# Replacing residues in a minibinder against a DUF1330 protein

The binder covers a surface where helices, strands and loops of its target, a DUF1330 domain-containing protein from Hyphomicrobiales, come together. Aromatic and aliphatic side chains lie there alongside charged and polar ones. The 87-residue minibinder rests its second helix on this surface, and its third helix adds salt bridges.

Target sequence: MPKAYWVVTYRSVTNPAAWEAYAKLAKPAIAEAGGRFLALTQPAKVYESGMNQRVVLVEFDNLEKAIACHDTPGYAAALKALGTGNVERDLRIVEGAA

Starting binder sequence: MREEVERAIEEFRREAEGYPFDEDDRWDVGMLMSFYRNAYLNYLLREGAGMSPGARRRLTRRAARRMLRELRGAADRILADSLARAR

Folding the sequences together gives this model.
């Protein structure tokens, strides 16, 4: 089965403390769901419409696991800690090539 | 204004190198440095608009000190959590 990925790009973070609270819950929840962090970095280069903001890449064994991770109670608790209006980001779940 | 914020970030980065963080914790610290820097630069652009140069310099110094304090607090919390896991 092809691997699958969370691709997260940040646009703005108005409340870094809310992100800290989110991360404390989200990282264990993602790990428990089988997610492996491949990157949590600033872009090395930015082109075209790219934003010079942190990027997160998480790998899962398959698409079903990647989608299921988002729906776990642990991740729901992390989202509650993040709240609304504290972060603007794009989260996409994609299936990798075989 | 940017220079003062970047100087505070660099001061924090050097201090954080002395923390016994694992790689995961160092990634979190890196994320927070980037987020705090951007949040404070945006704050200074908004609040500094229309200020005299002297008033803006004072605002910038206060903001940089506060940001550094918040980053140090976050680093201390991350370290405390890390030590709790090691026990």
């Amino acid at each position: 089965m092809p691997k699958a990925y969370w691709v997260v790009t940040y646009r703005s973070v108005t409340n870094p403390a809310a992100w800290e609270a989110y991360a404390k819950l989200a990282k264990p929840a993602i790990a428990e769901a089988g997610g492996r962090f491949l990157a949590l970095t600033q872009p090395a280069k930015v082109y075209e419409s790219g934003m010079n903001q942190r990027v997160v890449l998480v790998e899962f064994d398959n698409l079903e696991k990647a989608i299921a991770c988002h729906d776990t109670p642990g991740y729901a608790a992390a989202l509650k800690a993040l709240g609304t209006g504290n972060v603007e980001r794009d989260l996409r779940i994609v299936e990798g090539a075989a | 204004m940017r220079e003062e914020v970047e100087r505070a970030i660099e001061e924090f980065r050097r201090e954080a190198e002395g923390y016994p963080f694992d790689e995961d914790d160092r990634w979190d610290v890196g994320m927070l440095m980037s987020f705090y820097r951007n949040a404070y630069l945006n704050y200074l652009l908004r609040e500094g608009a229309g200020m005299s140069p002297g008033a803006r310099r004072r605002l910038t110094r206060r903001a940089a000190r506060r940001m550094l304090r918040e980053l140090r607090g976050a680093a201390d919390r991350i370290l405390a959590d890390s030590l709790a896991r090691a026990r």

All structures and binding effects here are computed, and none has been tested by experiment. Each trial alters the template, meaning the best design so far. Residues belong to the binder unless identified as the target's.

## Trial 1

Q: What does D81M do to the strength of the complex?

A: It is predicted to weaken it. D81, in helix 3, forms a salt bridge with target K24. Uncharged methionine cannot keep that pairing, which may explain why the variant has no reliable modeled placement.

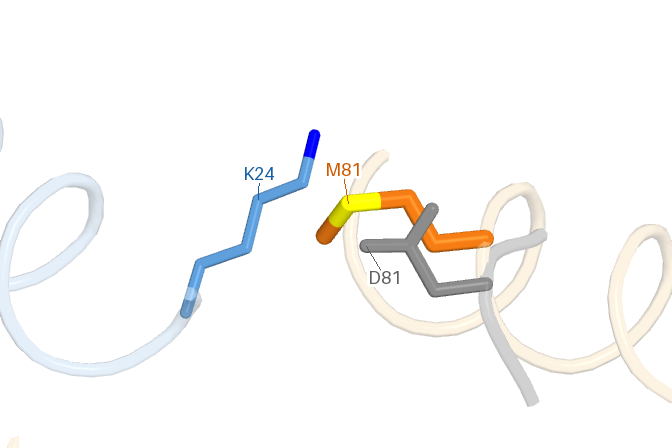
D81M beside target K24, with the old side chain gray, the new one orange and the target's residues blue. Throughout, dashed lines are the polar contacts of just the one model drawn; only those that persist from model to model count as bonds in the text.

## Trial 2

Q: How is binding affected by D24E with A39F?

A: Very negatively, in the prediction. In the template's helix 2, D24 makes a backbone hydrogen bond with target K27, and A39 rests against target P16. The variant's position is uncertain. Bulky phenylalanine might crowd the interface, but neither replacement is tested alone.

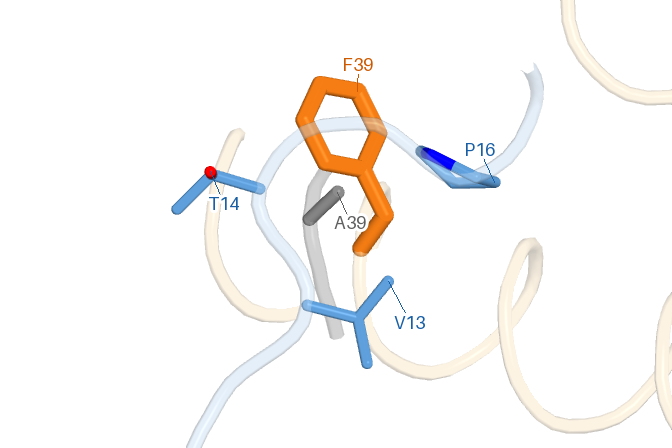
A39F with target V13, T14 and P16.

## Trial 3

Q: After Y36L, does binding to the target go down?

A: Yes, predicted binding drops sharply. Y36, in helix 2, lies against target P16, and with leucine the model finds no dependable fit. Aromatic rings stack well on proline, so the flat face of tyrosine may be what is missed.

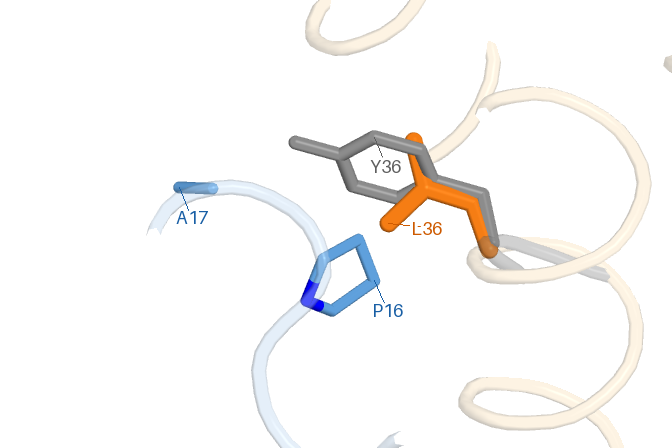
Y36L overlaid on the earlier design's pose, with target P16 and A17.

## Trial 4

Q: Following S34P and R37A, how does the binder compare with the template?

A: It is predicted to bind far worse. In helix 2, S34 hydrogen-bonds to target Q42 and touches target R54, while R37 only grazes target Q42. No convincing complex emerges. Proline removes the hydroxyl and could distort the helix, though R37A may share the blame.

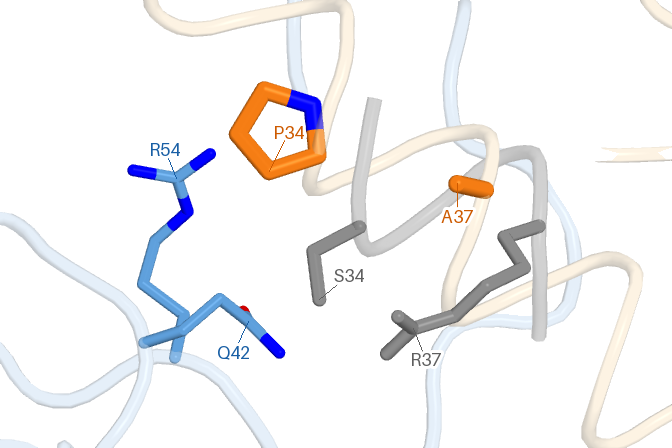
S34P and R37A with target Q42 and R54.

## Trial 5

Q: What does R77H do to the strength of the complex?

A: It greatly weakens the modeled complex. R77 reaches from helix 3 to form a salt bridge with target E20. Histidine is shorter and mostly neutral, so it probably loses that bridge, and the variant cannot be placed reliably.

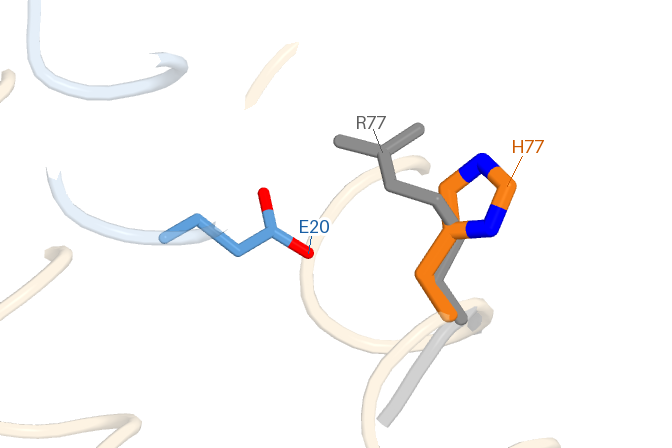
R77H overlaid on the earlier design's pose, with target E20.

## Trial 6

Q: How is binding affected by L32A with R77N?

A: The computed effect is strongly negative. L32, in helix 2, sits against target W19 and E20, and R77 pairs with that same glutamate. Shortening both plausibly strips support from this target helix, but the resulting arrangement is uncertain and their effects cannot be separated.

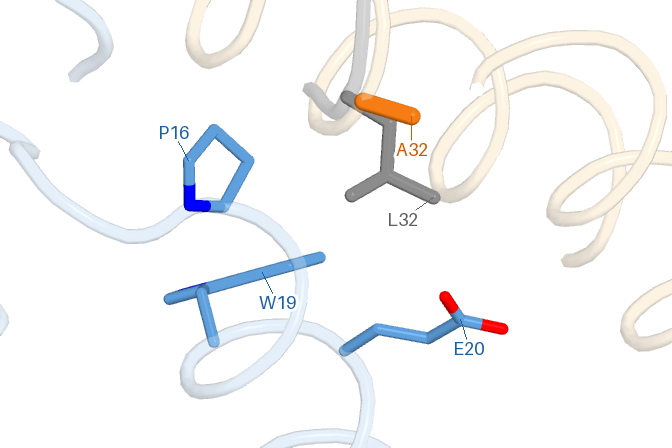
L32A overlaid on the earlier design's pose, with target P16, W19 and E20.

## Trial 7

Q: After I78L, does binding to the target go down?

A: Yes, it is predicted to fall steeply. I78, in helix 3, has no lasting target contact, yet the leucine variant lacks a trustworthy fit. The contacts do not explain this. Packing within the binder may be involved.

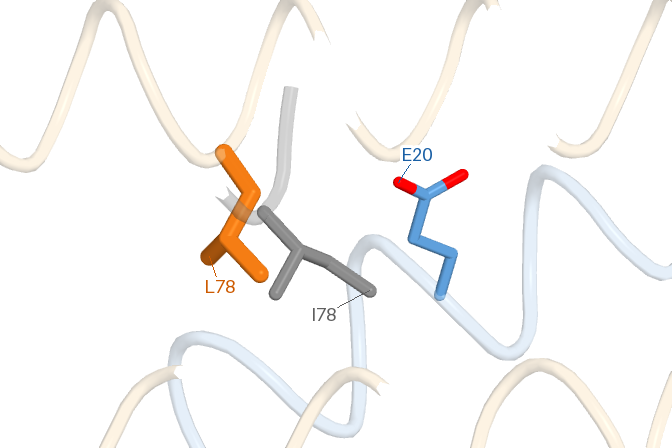
I78L with target E20.

## Trial 8

Q: Following A39I, how does the binder compare with the template?

A: It is expected to bind comparably. Alanine touches target P16, while isoleucine also reaches target V13 and T14. Elsewhere, D28 gains contact with target W19, M31 meets target Y10, and S34 hydrogen-bonds to target R54. The extra contacts bring no clear benefit, so the starting design remains the template.

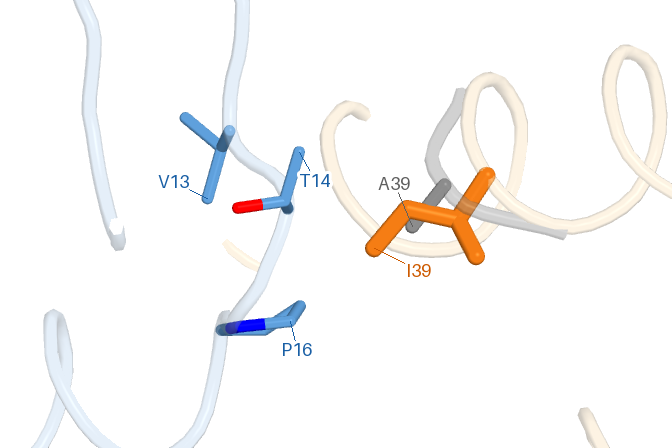
A39I with target V13, T14 and P16.

## Trial 9

Q: What does L32E do to the strength of the complex?

A: It weakens it severely, according to the model. Leucine offers target W19 and E20 a nonpolar surface. Glutamate would probably be partly buried beside a like charge, a likely reason that no credible bound structure appears.

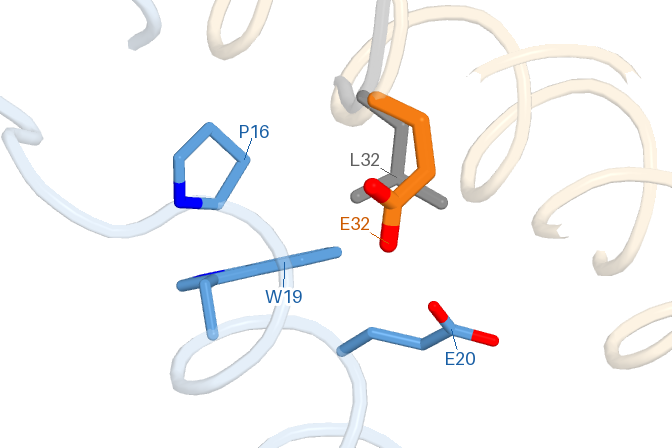
L32E overlaid on the earlier design's pose, with target P16, W19 and E20.

## Trial 10

Q: How is binding affected by D22T?

A: Positively, in the prediction, and T22 joins the template. Neither side chain at this loop position touches the target consistently, and D24 loses its backbone hydrogen bond with target K27. The contacts leave the gain unexplained, though the loop's shape or charge could matter.

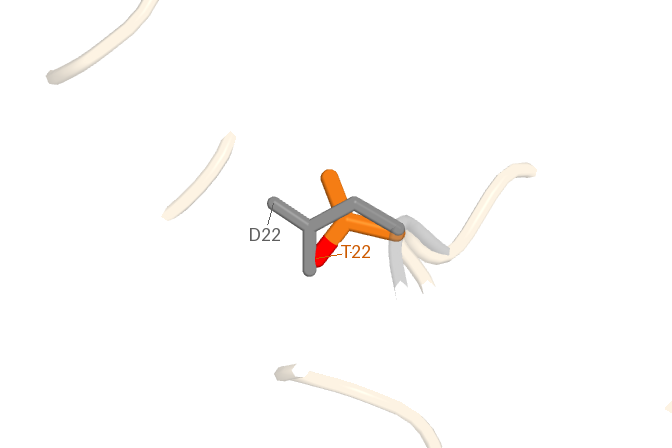
D22T, with no target residue near enough to be drawn.

## Trial 11

Q: After N38E and Y43R, does binding to the target go down?

A: No, predicted binding goes up, and both helix 2 replacements are kept. E38 preserves the hydrogen bond that N38 makes to target Q53, while position 43 has no persistent target contact before or after. The new charges might help, but the contacts show no cause and neither replacement can take sole credit.

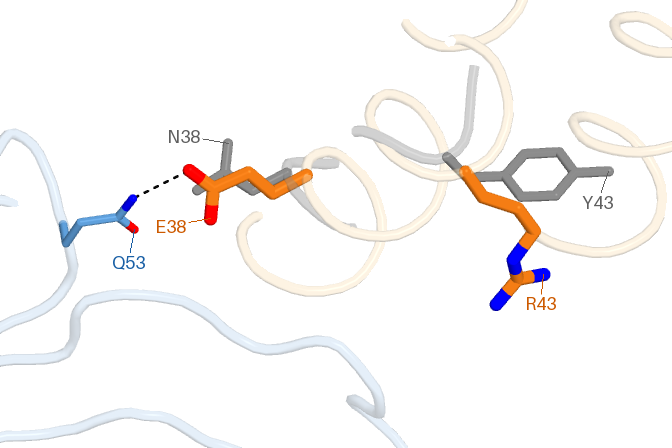
N38E and Y43R with target Q53.

## Trial 12

Q: Following W27D and S34K, how does the binder compare with the template?

A: It is predicted to bind worse, so the pair is dropped. W27, in helix 2, covers target F37, A39 and L40, which aspartate fails to hold. K34 touches target Q42 but lacks serine's hydrogen bond there and its contact with target R54.

R43 gains a hydrogen bond to the backbone of target T14, but D28, G30 and M31 lose contacts with target K27, R54 and L40, respectively. Lost hydrophobic cover is a plausible cause, although S34K may contribute.

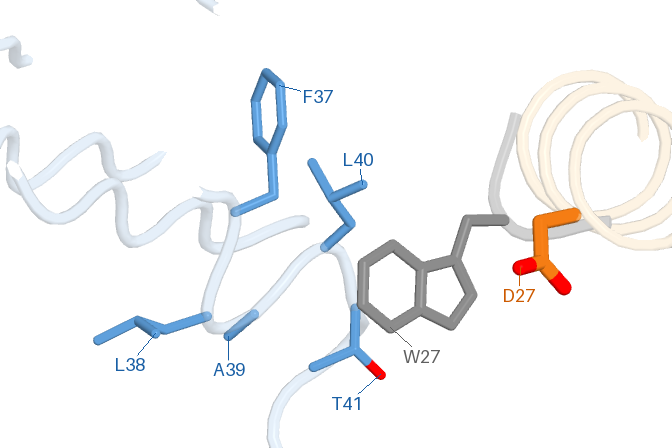
W27D with target F37, L38, A39, L40 and T41.

## Trial 13

Q: What does F35L do to the strength of the complex?

A: It makes the computed complex much weaker. F35, in helix 2, nestles among target Y10, V13, P16, W19 and R54. Leucine no longer reaches target Y10 or R54, suggesting that this pocket needs the ring's size and shape as well as its nonpolar character.

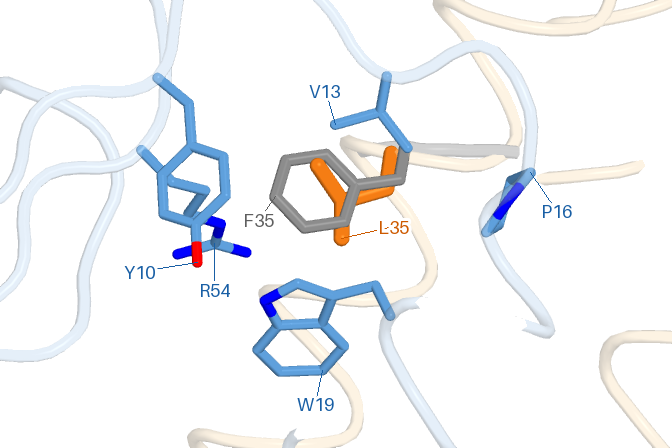
F35L with target Y10, V13, P16, W19 and R54.

## Trial 14

Q: How is binding affected by R77H with I78R?

A: The predicted effect is severely negative. R77 pairs with target E20, whereas I78 makes no stable target contact. The variant's placement is unresolved. R77H alone is already costly in trial 5, and a neighboring arginine apparently fails to compensate.

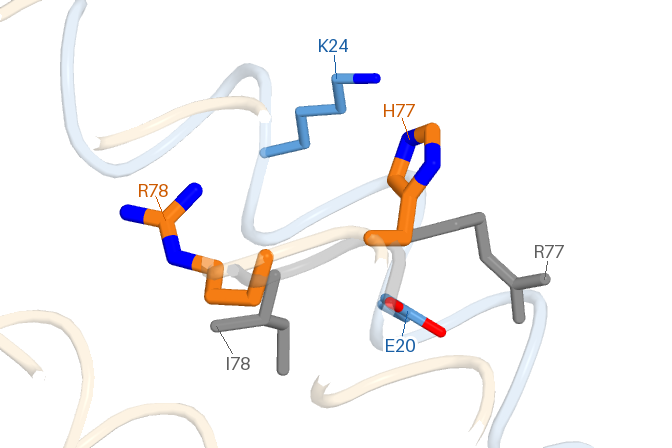
R77H and I78R with target E20 and K24.

## Trial 15

Q: After D28T, does binding to the target go down?

A: No, modeled binding rises, and T28 enters the template. D28, in helix 2, lies against target K27 and forms a salt bridge with it. Threonine hydrogen-bonds to that lysine and also touches target W19. Having both a hydroxyl and a methyl group may suit this boundary between charged and aromatic surface.

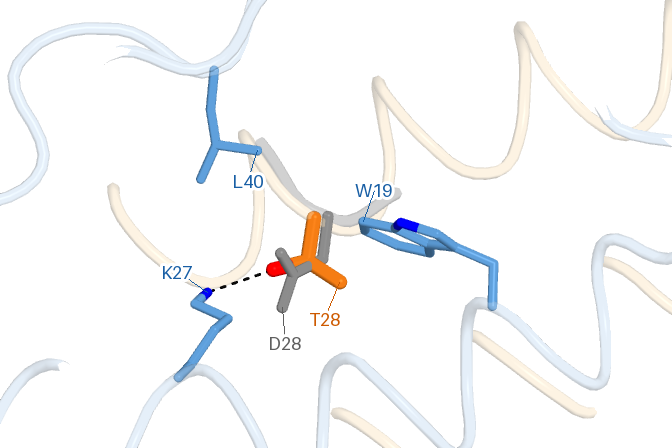
D28T with target W19, K27 and L40.

## Trial 16

Q: Following F35P, how does the binder compare with the template?

A: It is expected to bind far worse. Proline removes the ring that sits between target Y10, W19 and their neighbors, and it cannot donate a helical backbone hydrogen bond. Either loss could explain why no reliable complex is found.

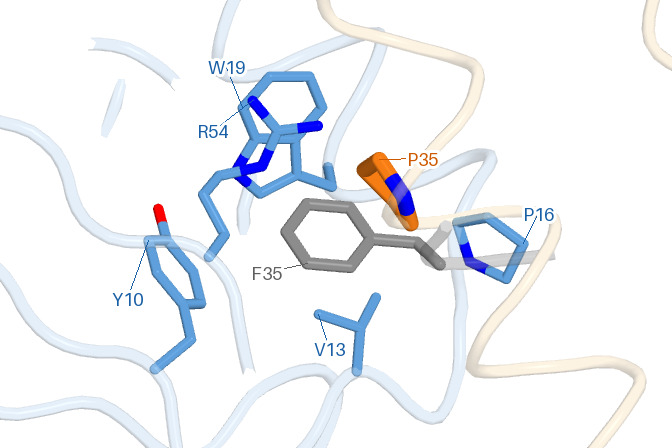
F35P with target Y10, V13, P16, W19 and R54.

## Trial 17

Q: What does A74Y do to the strength of the complex?

A: It is predicted to weaken it greatly. A74, in helix 3, just brushes target E20, and the tyrosine variant has no well-defined position on the target. There may be too little room for a large ring.

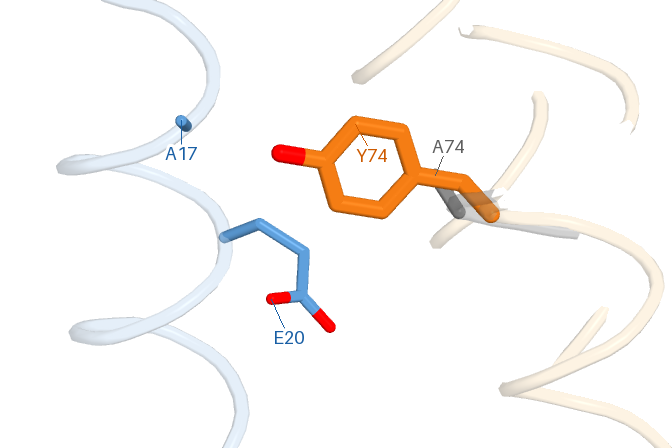
A74Y with target A17 and E20.

## The resulting design

The best design comes from trial 15 and carries D22T, D28T, N38E and Y43R. It is predicted to bind far better than the start, with a confidently modeled interface. In that model, R43 hydrogen-bonds to the backbone of target T14, and D24 makes both a backbone hydrogen bond and a salt bridge with target K27.

Final binder sequence: MREEVERAIEEFRREAEGYPFTEDDRWTVGMLMSFYREAYLNRLLREGAGMSPGARRRLTRRAARRMLRELRGAADRILADSLARAR

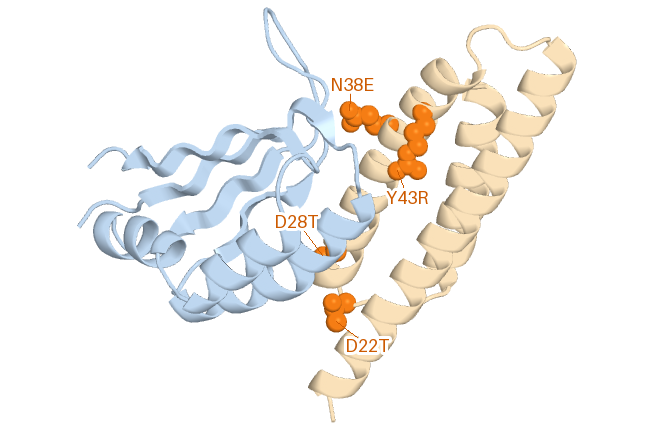
The final complex, with the target pale blue, the binder pale orange and side chains that differ from the start as orange spheres.

## What this target wants from a binder

The predictions favor a helix with a large nonpolar face. F35 fills the pocket around target Y10 and W19, M31 and L32 adjoin target W19, Y36 covers target P16, and W27 lies on target F37 and L40. Single replacements support the choices at 32, 35 and 36 most directly.

Around that face, they favor matched polar partners: R77 and D81 for target E20 and K24, D24 and T28 for target K27, and S34 and E38 for target Q42 and Q53. T22 and the E38 and R43 combination are also preferred, for less clear reasons. Position 39 accepts alanine or isoleucine.

The models argue against proline in helix 2, acidic residues on the nonpolar face, leucine in place of the rings at 35 and 36, loss of the helix 3 salt bridges, and bulk at 74. They also favor keeping I78, even though it has no steady hold on the target.